# Mutating a minibinder against the pyrin domain of interferon-activable protein 204

The target is the pyrin domain of mouse interferon-activable protein 204.

Target sequence: MVNEYKRIVLLRGLECINKHYFSLFKSLLARDLNLERDNQEQYTTIQIANMMEEKFPADSGLGKLIAFCEEVPALRKRAEILKKERSE

Starting binder sequence: SKAARLAREAEMQRLNLQWLQIMADEYPDPELRRKVDEFAYLVHNGKEDDGAFRDLRRRFKAIKKMVRAKLAESDPFADPND

Computed backbone of the complex, before any changes:
């Protein structure tokens, strides 16, 4: 069985936003995830999901993704989908 | 160095396999499962040279296209990351 946290973050989150928003999300979390500034564009969705699972306690990384989506008008529906998946 | 580059490539293919396994678990499709199992076999048992990695990258791209089609069918609000 796939880790439910990683399934939601990856399949309902990071894979469903375009590369512009993914880049912004990576910039937001760069310090928390210790991302290399020069190679930030090269981190893939699965790498970021793995780092989020490792570095953030419990499902708090999913909370950060939801908060990011809530701050971006184009991603409000994405935030609703993620919140629904988190509660179920 | 060449050894370091090939090691980084091997790690990338293990990450690609992880991605594929998550997607094959989500989207029950025997053809998708078969292609992912074949990819897994090559990652675990194949050569770790430039030719083999090029083949894995080609396979991954093709399988990812299948997965992206399934994502688009299941989630009308998705704007996929390429």
């Amino acid at each position: 069985m796939v880790n439910e946290y990683k399934r939601i973050v990856l399949l309902r989150g990071l894979e469903c936003i375009n590369k512009h928003y993914f880049s912004l999300f990576k910039s937001l979390l760069a310090r928390d995830l210790n991302l290399e500034r020069d190679n930030q564009e090269q981190y893939t969705t699965i790498q970021i999901a793995n780092m989020m699972e490792e570095k953030f306690p419990a499902d708090s990384g999913l909370g950060k993704l939801i908060a990011f989506c809530e701050e971006v008008p184009a991603l409000r529906k994405r935030a609703e989908i993620l919140k629904k998946e988190r509660s179920e | 160095s060449k050894a370091a580059r090939l090691a980084r490539e091997a790690e990338m293919q293990r990450l690609n396999l992880q991605w594929l396994q998550i997607m094959a678990d989500e989207y029950p499709d025997p053809e998708l499962r078969r292609k992912v199992d074949e990819f897994a076999y090559l990652v675990h048992n194949g050569k770790e040279d430039d030719g083999a990695f090029r083949d894995l990258r080609r396979r991954f791209k093709a399988i990812k296209k299948m997965v992206r089609a399934k994502l688009a069918e299941s989630d009308p609000f998705a704007d996929p990351n390429d």

Every structure here is a prediction, and every binding outcome is inferred from those structures rather than measured.

Candidate 1 is Q18V+F77R+D79L+P80F. Binder Q18, in helix 1, rests on target I46 and hydrogen-bonds to target N50. In the binder's C-terminal tail, F77 meets target K77, R78 and I81, D79 bonds to target C16 and N18, and P80 makes only glancing contact. The set is predicted to weaken binding greatly and is dropped. V18 loses the hydrogen bond, and R77 puts a positive charge beside target K77. Either could be costly, but the four mutations cannot be separated.

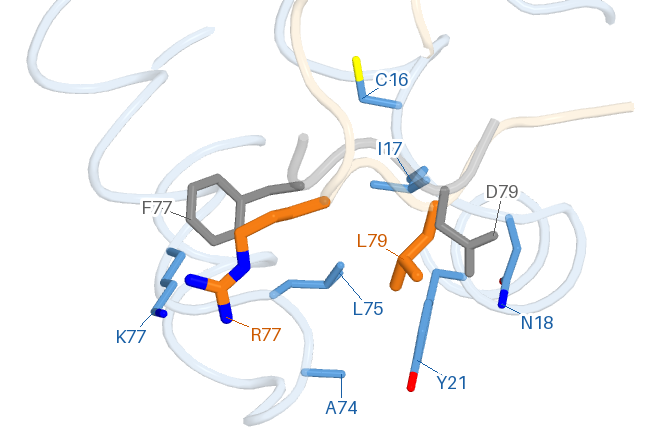
D79L and F77R near target C16, I17, N18, Y21 and K77, with old side chains in gray, new ones in orange and target residues in blue. In every panel, a dashed line is a polar contact in that particular model; the discussion ignores those that don't recur across predictions.

Candidate 2 is Q18E+L71M+F77Y+A78F. Binder Q18 and F77 have the contacts just described, L71 in helix 3 lies against target E15 and C16, and A78 in the tail also touches that cysteine. Predicted binding is about unchanged, so the starting design stays. E18 keeps the glutamine's contacts and adds a salt bridge to target K6, but binder R68 loses its bridge to target E15. Gain and loss may cancel.

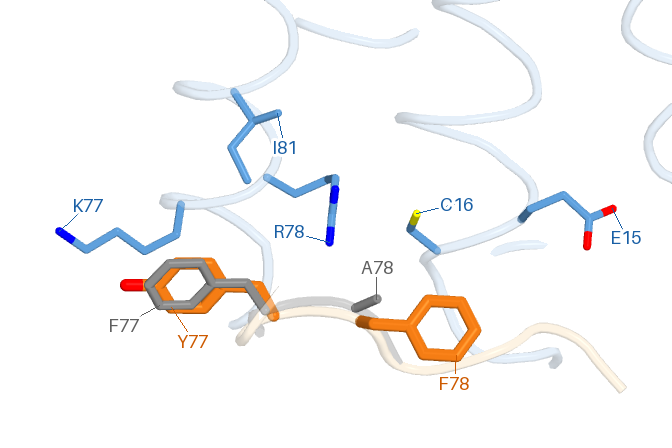
F77Y and A78F with target E15, C16, K77, R78 and I81.

Candidate 3, F77D, replaces the tail ring that leans on target K77 and I81. The mutation is computed to be slightly favorable, making this the best design so far. D77 gives up target I81 and forms a salt bridge with target R78 in place of a backbone hydrogen bond. A negative side chain plausibly suits this positively charged patch.

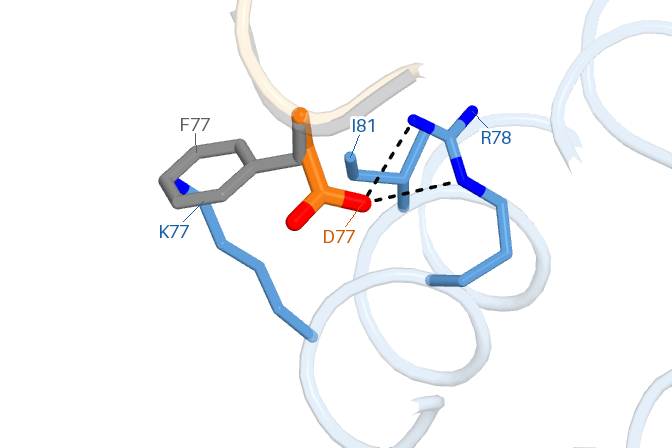
F77D beside target K77, R78 and I81.

Candidate 4 is L15S+W19Y+D75Y+D79Y. In binder helix 1, L15 touches target Q47 and W19 spans target L10, E15 and I46. In the tail, D75 pairs with target R12 and R78, and D79 bonds to target C16 and N18. Together the mutations are predicted to destabilize the complex severely, and none is kept. Y19 and Y79 preserve the old contacts, but S15 hardly reaches the target and Y75 cannot form salt bridges. Binder D77 also loses its bridge to target R78, so lost charge pairing is one likely contributor.

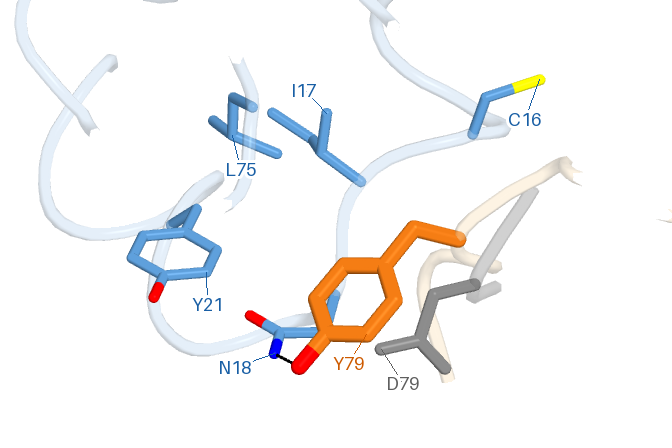
D79Y with target C16, I17, N18 and Y21.

Candidate 5, D79E, lengthens the acidic tail residue whose backbone pairs with those of target C16 and N18. It is computed to be neutral and is not adopted. E79 keeps these bonds and adds one to the backbone of target I17. A grip made mostly by the main chain probably depends little on side-chain length.

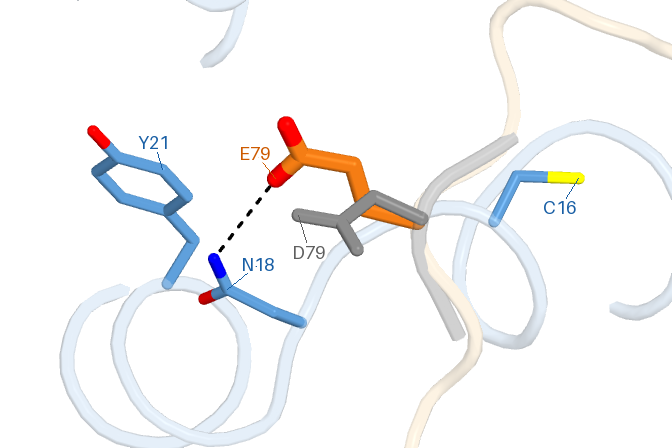
D79E near target C16, N18 and Y21.

Candidate 6, L15M, alters the helix 1 leucine that sits against target Q47. This is predicted to diminish binding, and the leucine stays. M15 settles on target I46 instead. Both side chains are hydrophobic, so the difference may lie in shape, or in the greater cost of holding a flexible methionine still.

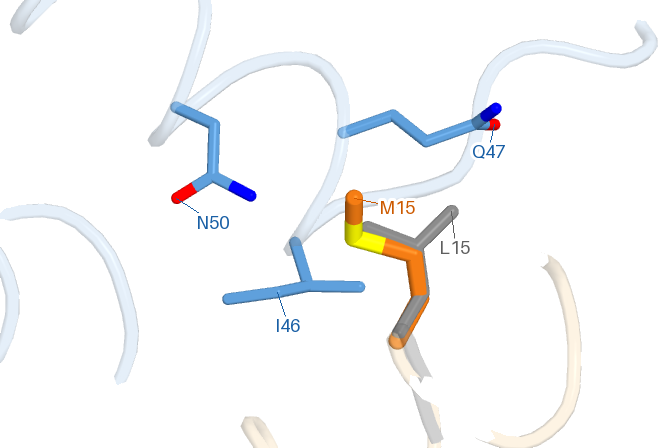
L15M with target I46, Q47 and N50.

Candidate 7, L71D, puts an acid in helix 3, where the leucine touches target C16. The change is computed to be strongly unfavorable and is discarded. D71 does form a salt bridge with target R12, but it leaves the cysteine, and binder W19 and Y27 slip off target I46 and L11, respectively. One ion pair probably cannot repay the cost of stripping water from a carboxylate near target L11 and the acidic E15.

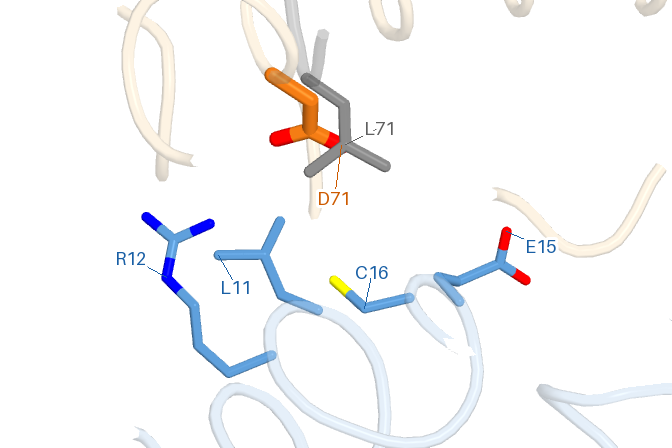
L71D among target L11, R12, E15 and C16.

Candidate 8 is R68H, also in helix 3. The arginine pairs with target E15 in the starting design but has no consistent partner in the best design so far. Histidine is predicted to strengthen binding and is carried forward. H68 hydrogen-bonds to target E15, which also gains contacts from binder L71 and the backbone of binder N81. The compact ring may let helix and tail gather more closely around this glutamate.

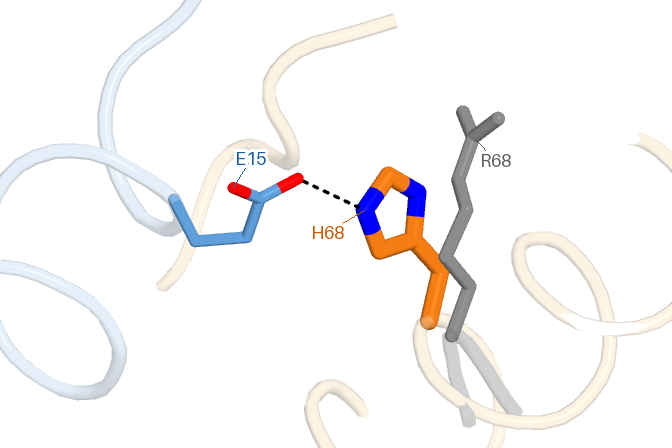
R68H beside target E15.

Candidate 9, D77F, restores the tail phenylalanine where the aspartate touches target K77 and pairs with target R78. No real change in binding is predicted, so D77 remains. F77 regains target I81 and the backbone hydrogen bond to target R78. With H68 present, nonpolar contact and charge pairing seem worth about the same here.

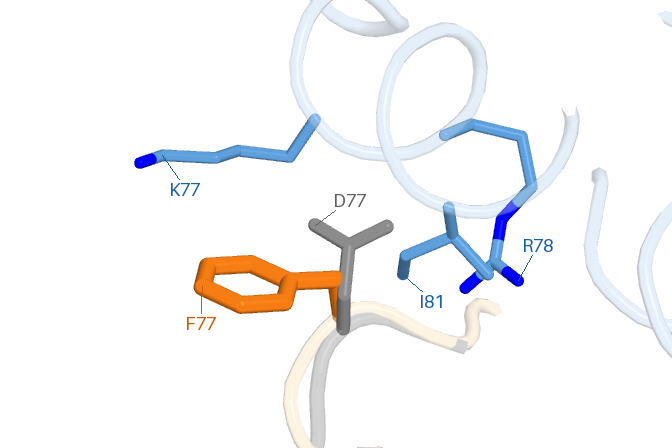
D77F with target K77, R78 and I81.

Candidate 10 is G51A+D77Y+A78F+D79E. Binder G51, in helix 3, has no lasting contact with the target. In the tail, D77 engages target K77 and R78, A78 touches target C16, and D79 bonds to target C16 and N18. The combination is computed to be neutral and is set aside. Y77 hydrogen-bonds to target K77 and reaches target I81, while the larger F78 finds no new partner. Binder L71 comes away from target E15 and C16, perhaps offsetting the gains.

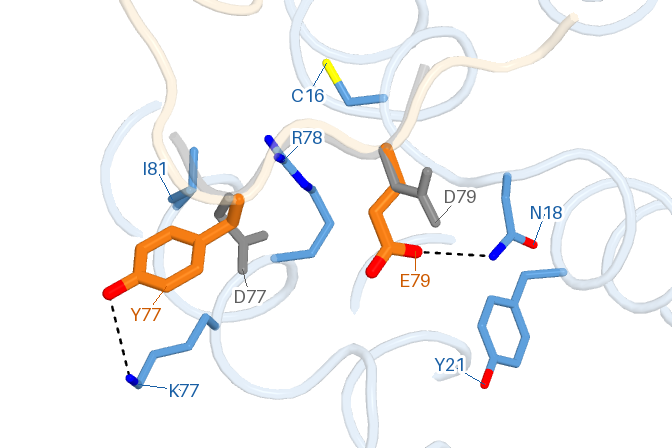
D79E and D77Y with target C16, N18, K77, R78 and I81.

Candidate 11 is M23A+L71M+D77F+D79E. Binder M23, in helix 1, covers target L10 and L11, L71 lies on target E15 and C16, and D77 and D79 hold the tail as before. These mutations are predicted to boost binding slightly, and all four enter the best design so far. A23 only grazes target L11, but binder M71 and I22 now reach that leucine, and binder Y27 hydrogen-bonds to target R12. The small alanine may make room for its neighbors. D77F and D79E are each neutral when tried alone, but no candidate so far isolates the other two, so credit cannot be assigned.

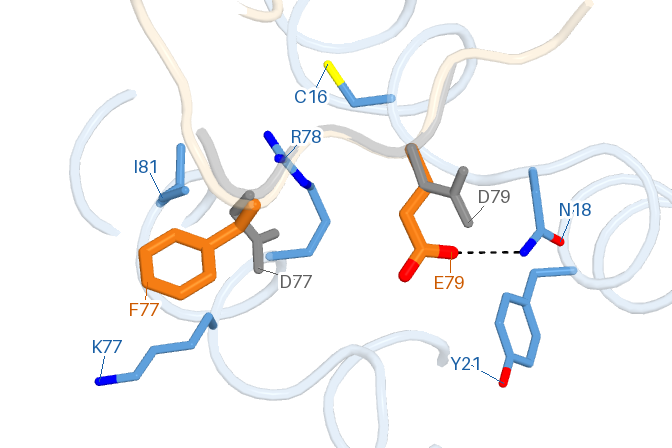
D79E and D77F near target C16, N18, K77, R78 and I81.

Candidate 12 is K64R+E79F+P80Y+N81V. Binder K64, in helix 3, and P80 only brush the target around E15. Binder E79 bonds to target C16 and N18, while N81 bonds to the backbone of target L14 and E15 and touches target F22. The predicted stability of the complex hardly moves, and nothing is kept. R64 and Y80 stay peripheral, while F79 and V81 still pair with the target's backbone, which may explain why such different side chains are tolerated.

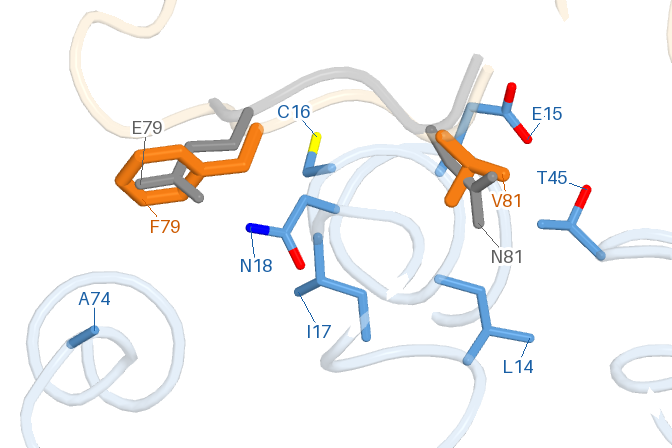
N81V and E79F along target L14, E15, C16, I17 and N18.

Candidate 13, W19I, replaces the helix 1 tryptophan that lies across target L10, E15 and I46 and hydrogen-bonds to target E15 and T45. It is predicted to weaken binding, so W19 stays. I19 keeps only target I46, and binder E26 and Y27 lose their polar links to target R12. The lost ring need not be the cause: isoleucine branches close to the backbone and may shift how this helix sits.

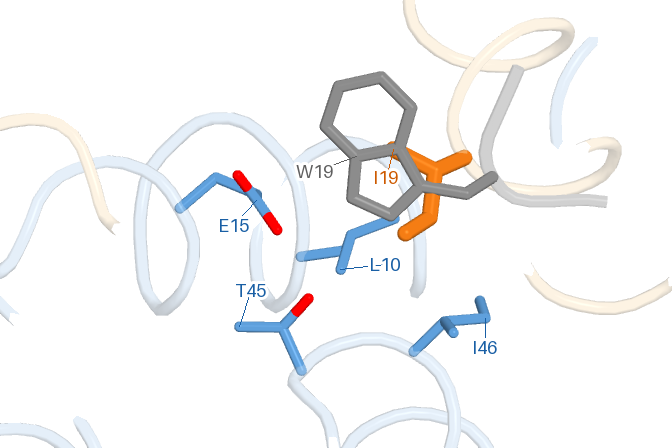
W19I with target L10, E15, T45 and I46.

Candidate 14, P80D, changes the tail proline that skims target E15, I17 and N18. The result is computed to be slightly unfavorable, and the proline is retained. D80 makes little contact itself, but its neighbors E79 and N81 lose backbone hydrogen bonds to target N18 and E15, respectively. Proline's rigidity may help hold the tail in a shape suited to that pairing.

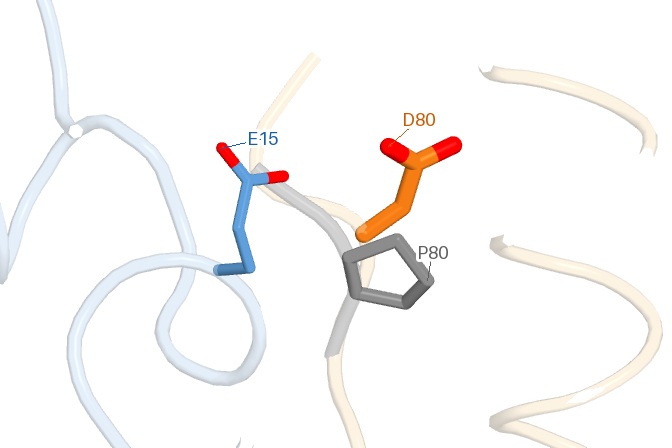
P80D near target E15.

Candidate 15, M12L, sits in helix 1, where the methionine lightly touches target T44 and Q47. Binding is predicted to stay level, and the mutation is not taken up. L12 makes only faint contact with target Q47, suggesting that this position is too near the rim for a conservative swap to matter.

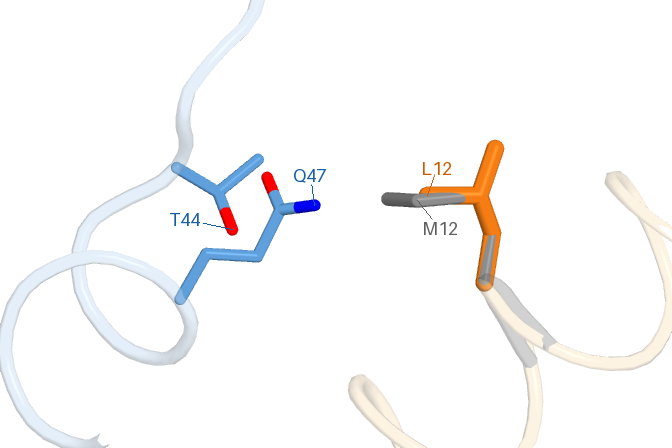
M12L beside target T44 and Q47.

Candidate 16, H68V, exchanges the helix 3 histidine that hydrogen-bonds to target E15. The exchange is computed to be neutral, and H68 remains. V68 has no persistent contact with the target, so the hydrogen bond appears dispensable in this design. The gain in candidate 8 may therefore owe more to removing a long, charged arginine than to that particular bond.

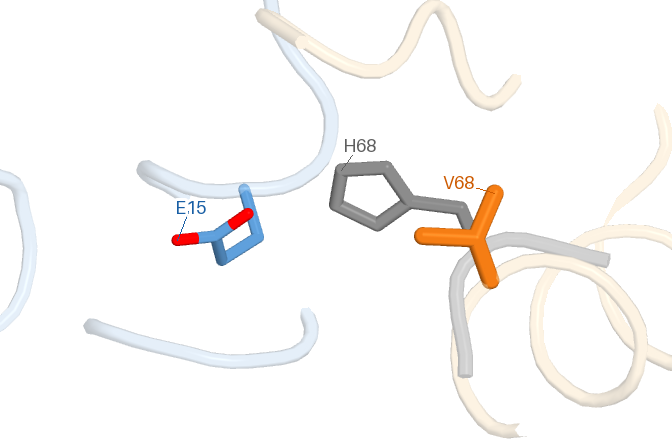
H68V with target E15.

Candidate 17, E79L, places a hydrophobic side chain where the tail glutamate bonds to target C16 and N18. Predicted binding is essentially the same, so E79 stays. L79 keeps the backbone pairing, extends it to target I17 and rests against that residue. Again the main chain seems to matter most, which suggests that leucine at this position is not the chief problem in candidate 1.

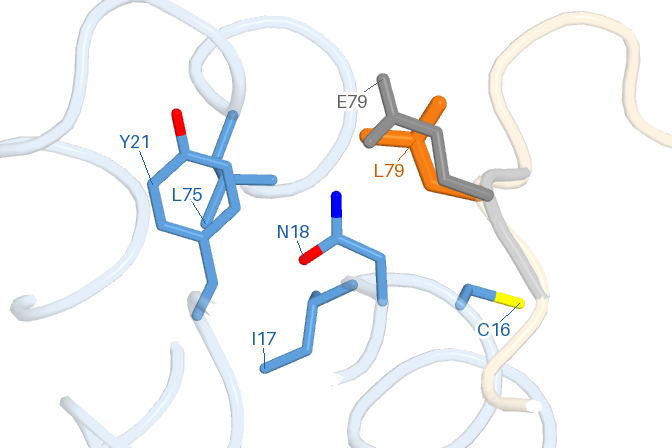
E79L among target C16, I17, N18 and Y21.

Candidate 18, W19S, puts a small polar residue in place of the tryptophan contacting target L10, E15, T45 and I46. The complex is predicted to be about as stable as before, and the best design so far is unchanged. Like I19, S19 touches only target I46, yet here the binder's links to target R12 survive. That fits the idea that isoleucine is disruptive, although the contacts do not explain why losing the ring costs so little.

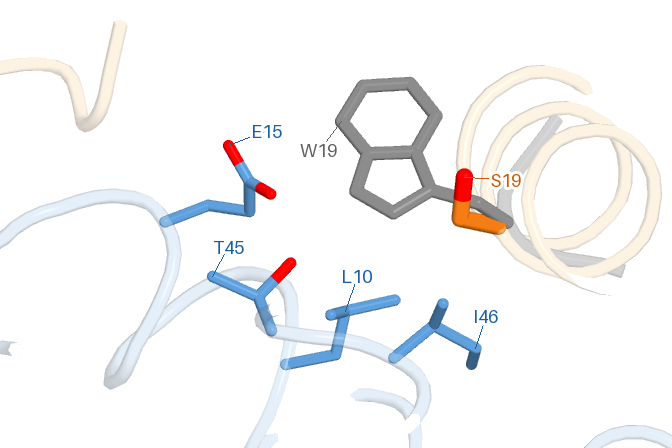
W19S near target L10, E15, T45 and I46.

Candidate 19 is Q18E+W19F+G51A+D82N. Binder Q18 meets target I46 and N50, W19 has the contacts just described, G51 has no regular partner, and the terminal D82 makes a backbone hydrogen bond to target K19. The set is computed to be neither favorable nor unfavorable and is not kept. E18 adds a salt bridge to target K6, F19 preserves the tryptophan's packing without its hydrogen bonds, and N82 barely reaches target K19. Small gains and losses may balance.

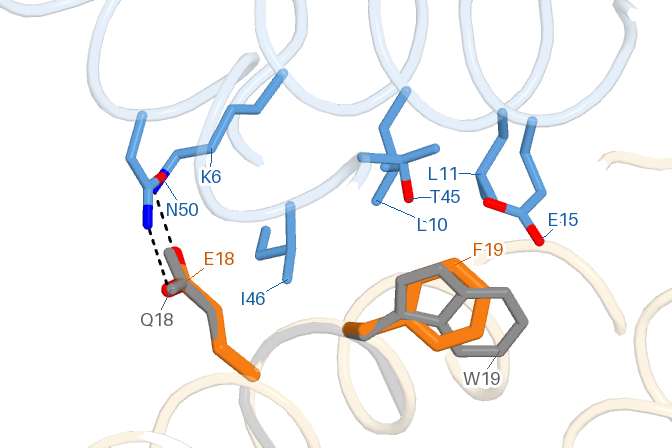
W19F and Q18E with target K6, L10, E15, I46 and N50.

The best design overall is candidate 11. It differs from the start by M23A+R68H+L71M+D79E, position 77 having returned to phenylalanine. Together these mutations are predicted to strengthen binding greatly, and the interface is modelled with confidence.

Final binder sequence: SKAARLAREAEMQRLNLQWLQIAADEYPDPELRRKVDEFAYLVHNGKEDDGAFRDLRRRFKAIKKMVHAKMAESDPFAEPND

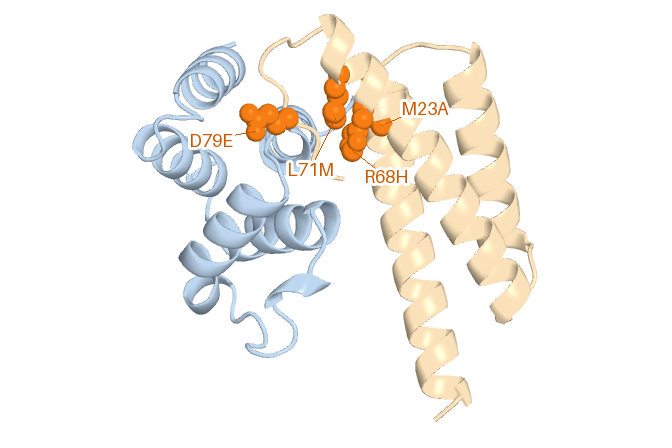
The whole final complex, with the target in pale blue, the binder in pale orange and the side chains that differ from the start as orange spheres.

The predictions favor a binder whose first helix lays mostly hydrophobic side chains over target L10, L11 and I46, with polar partners around them. Binder I22 covers the two leucines, position 15 prefers leucine to methionine, and glutamine or glutamate at 18 reaches target N50. Tryptophan at 19 makes broad contact, but serine does about as well. Acidic residues at binder 26 and 75 complement target R7, R12 and R78. In helix 3, the favored choices are leucine or methionine at 71, the latter accompanied in the best design by alanine at 23, and a compact residue such as histidine or valine at 68.

In the tail, the models favor backbone pairing of binder 79 and 81 with the target stretch from E15 to N18, with considerable freedom in the side chains, while 77 can be aromatic or acidic. They disfavor aspartate at binder 71 most clearly, along with isoleucine at 19 and, mildly, aspartate in place of proline at 80. A positive charge at binder 77, valine at 18, serine at 15 and loss of the acid at 75 also look risky, though that evidence comes only from combined mutations.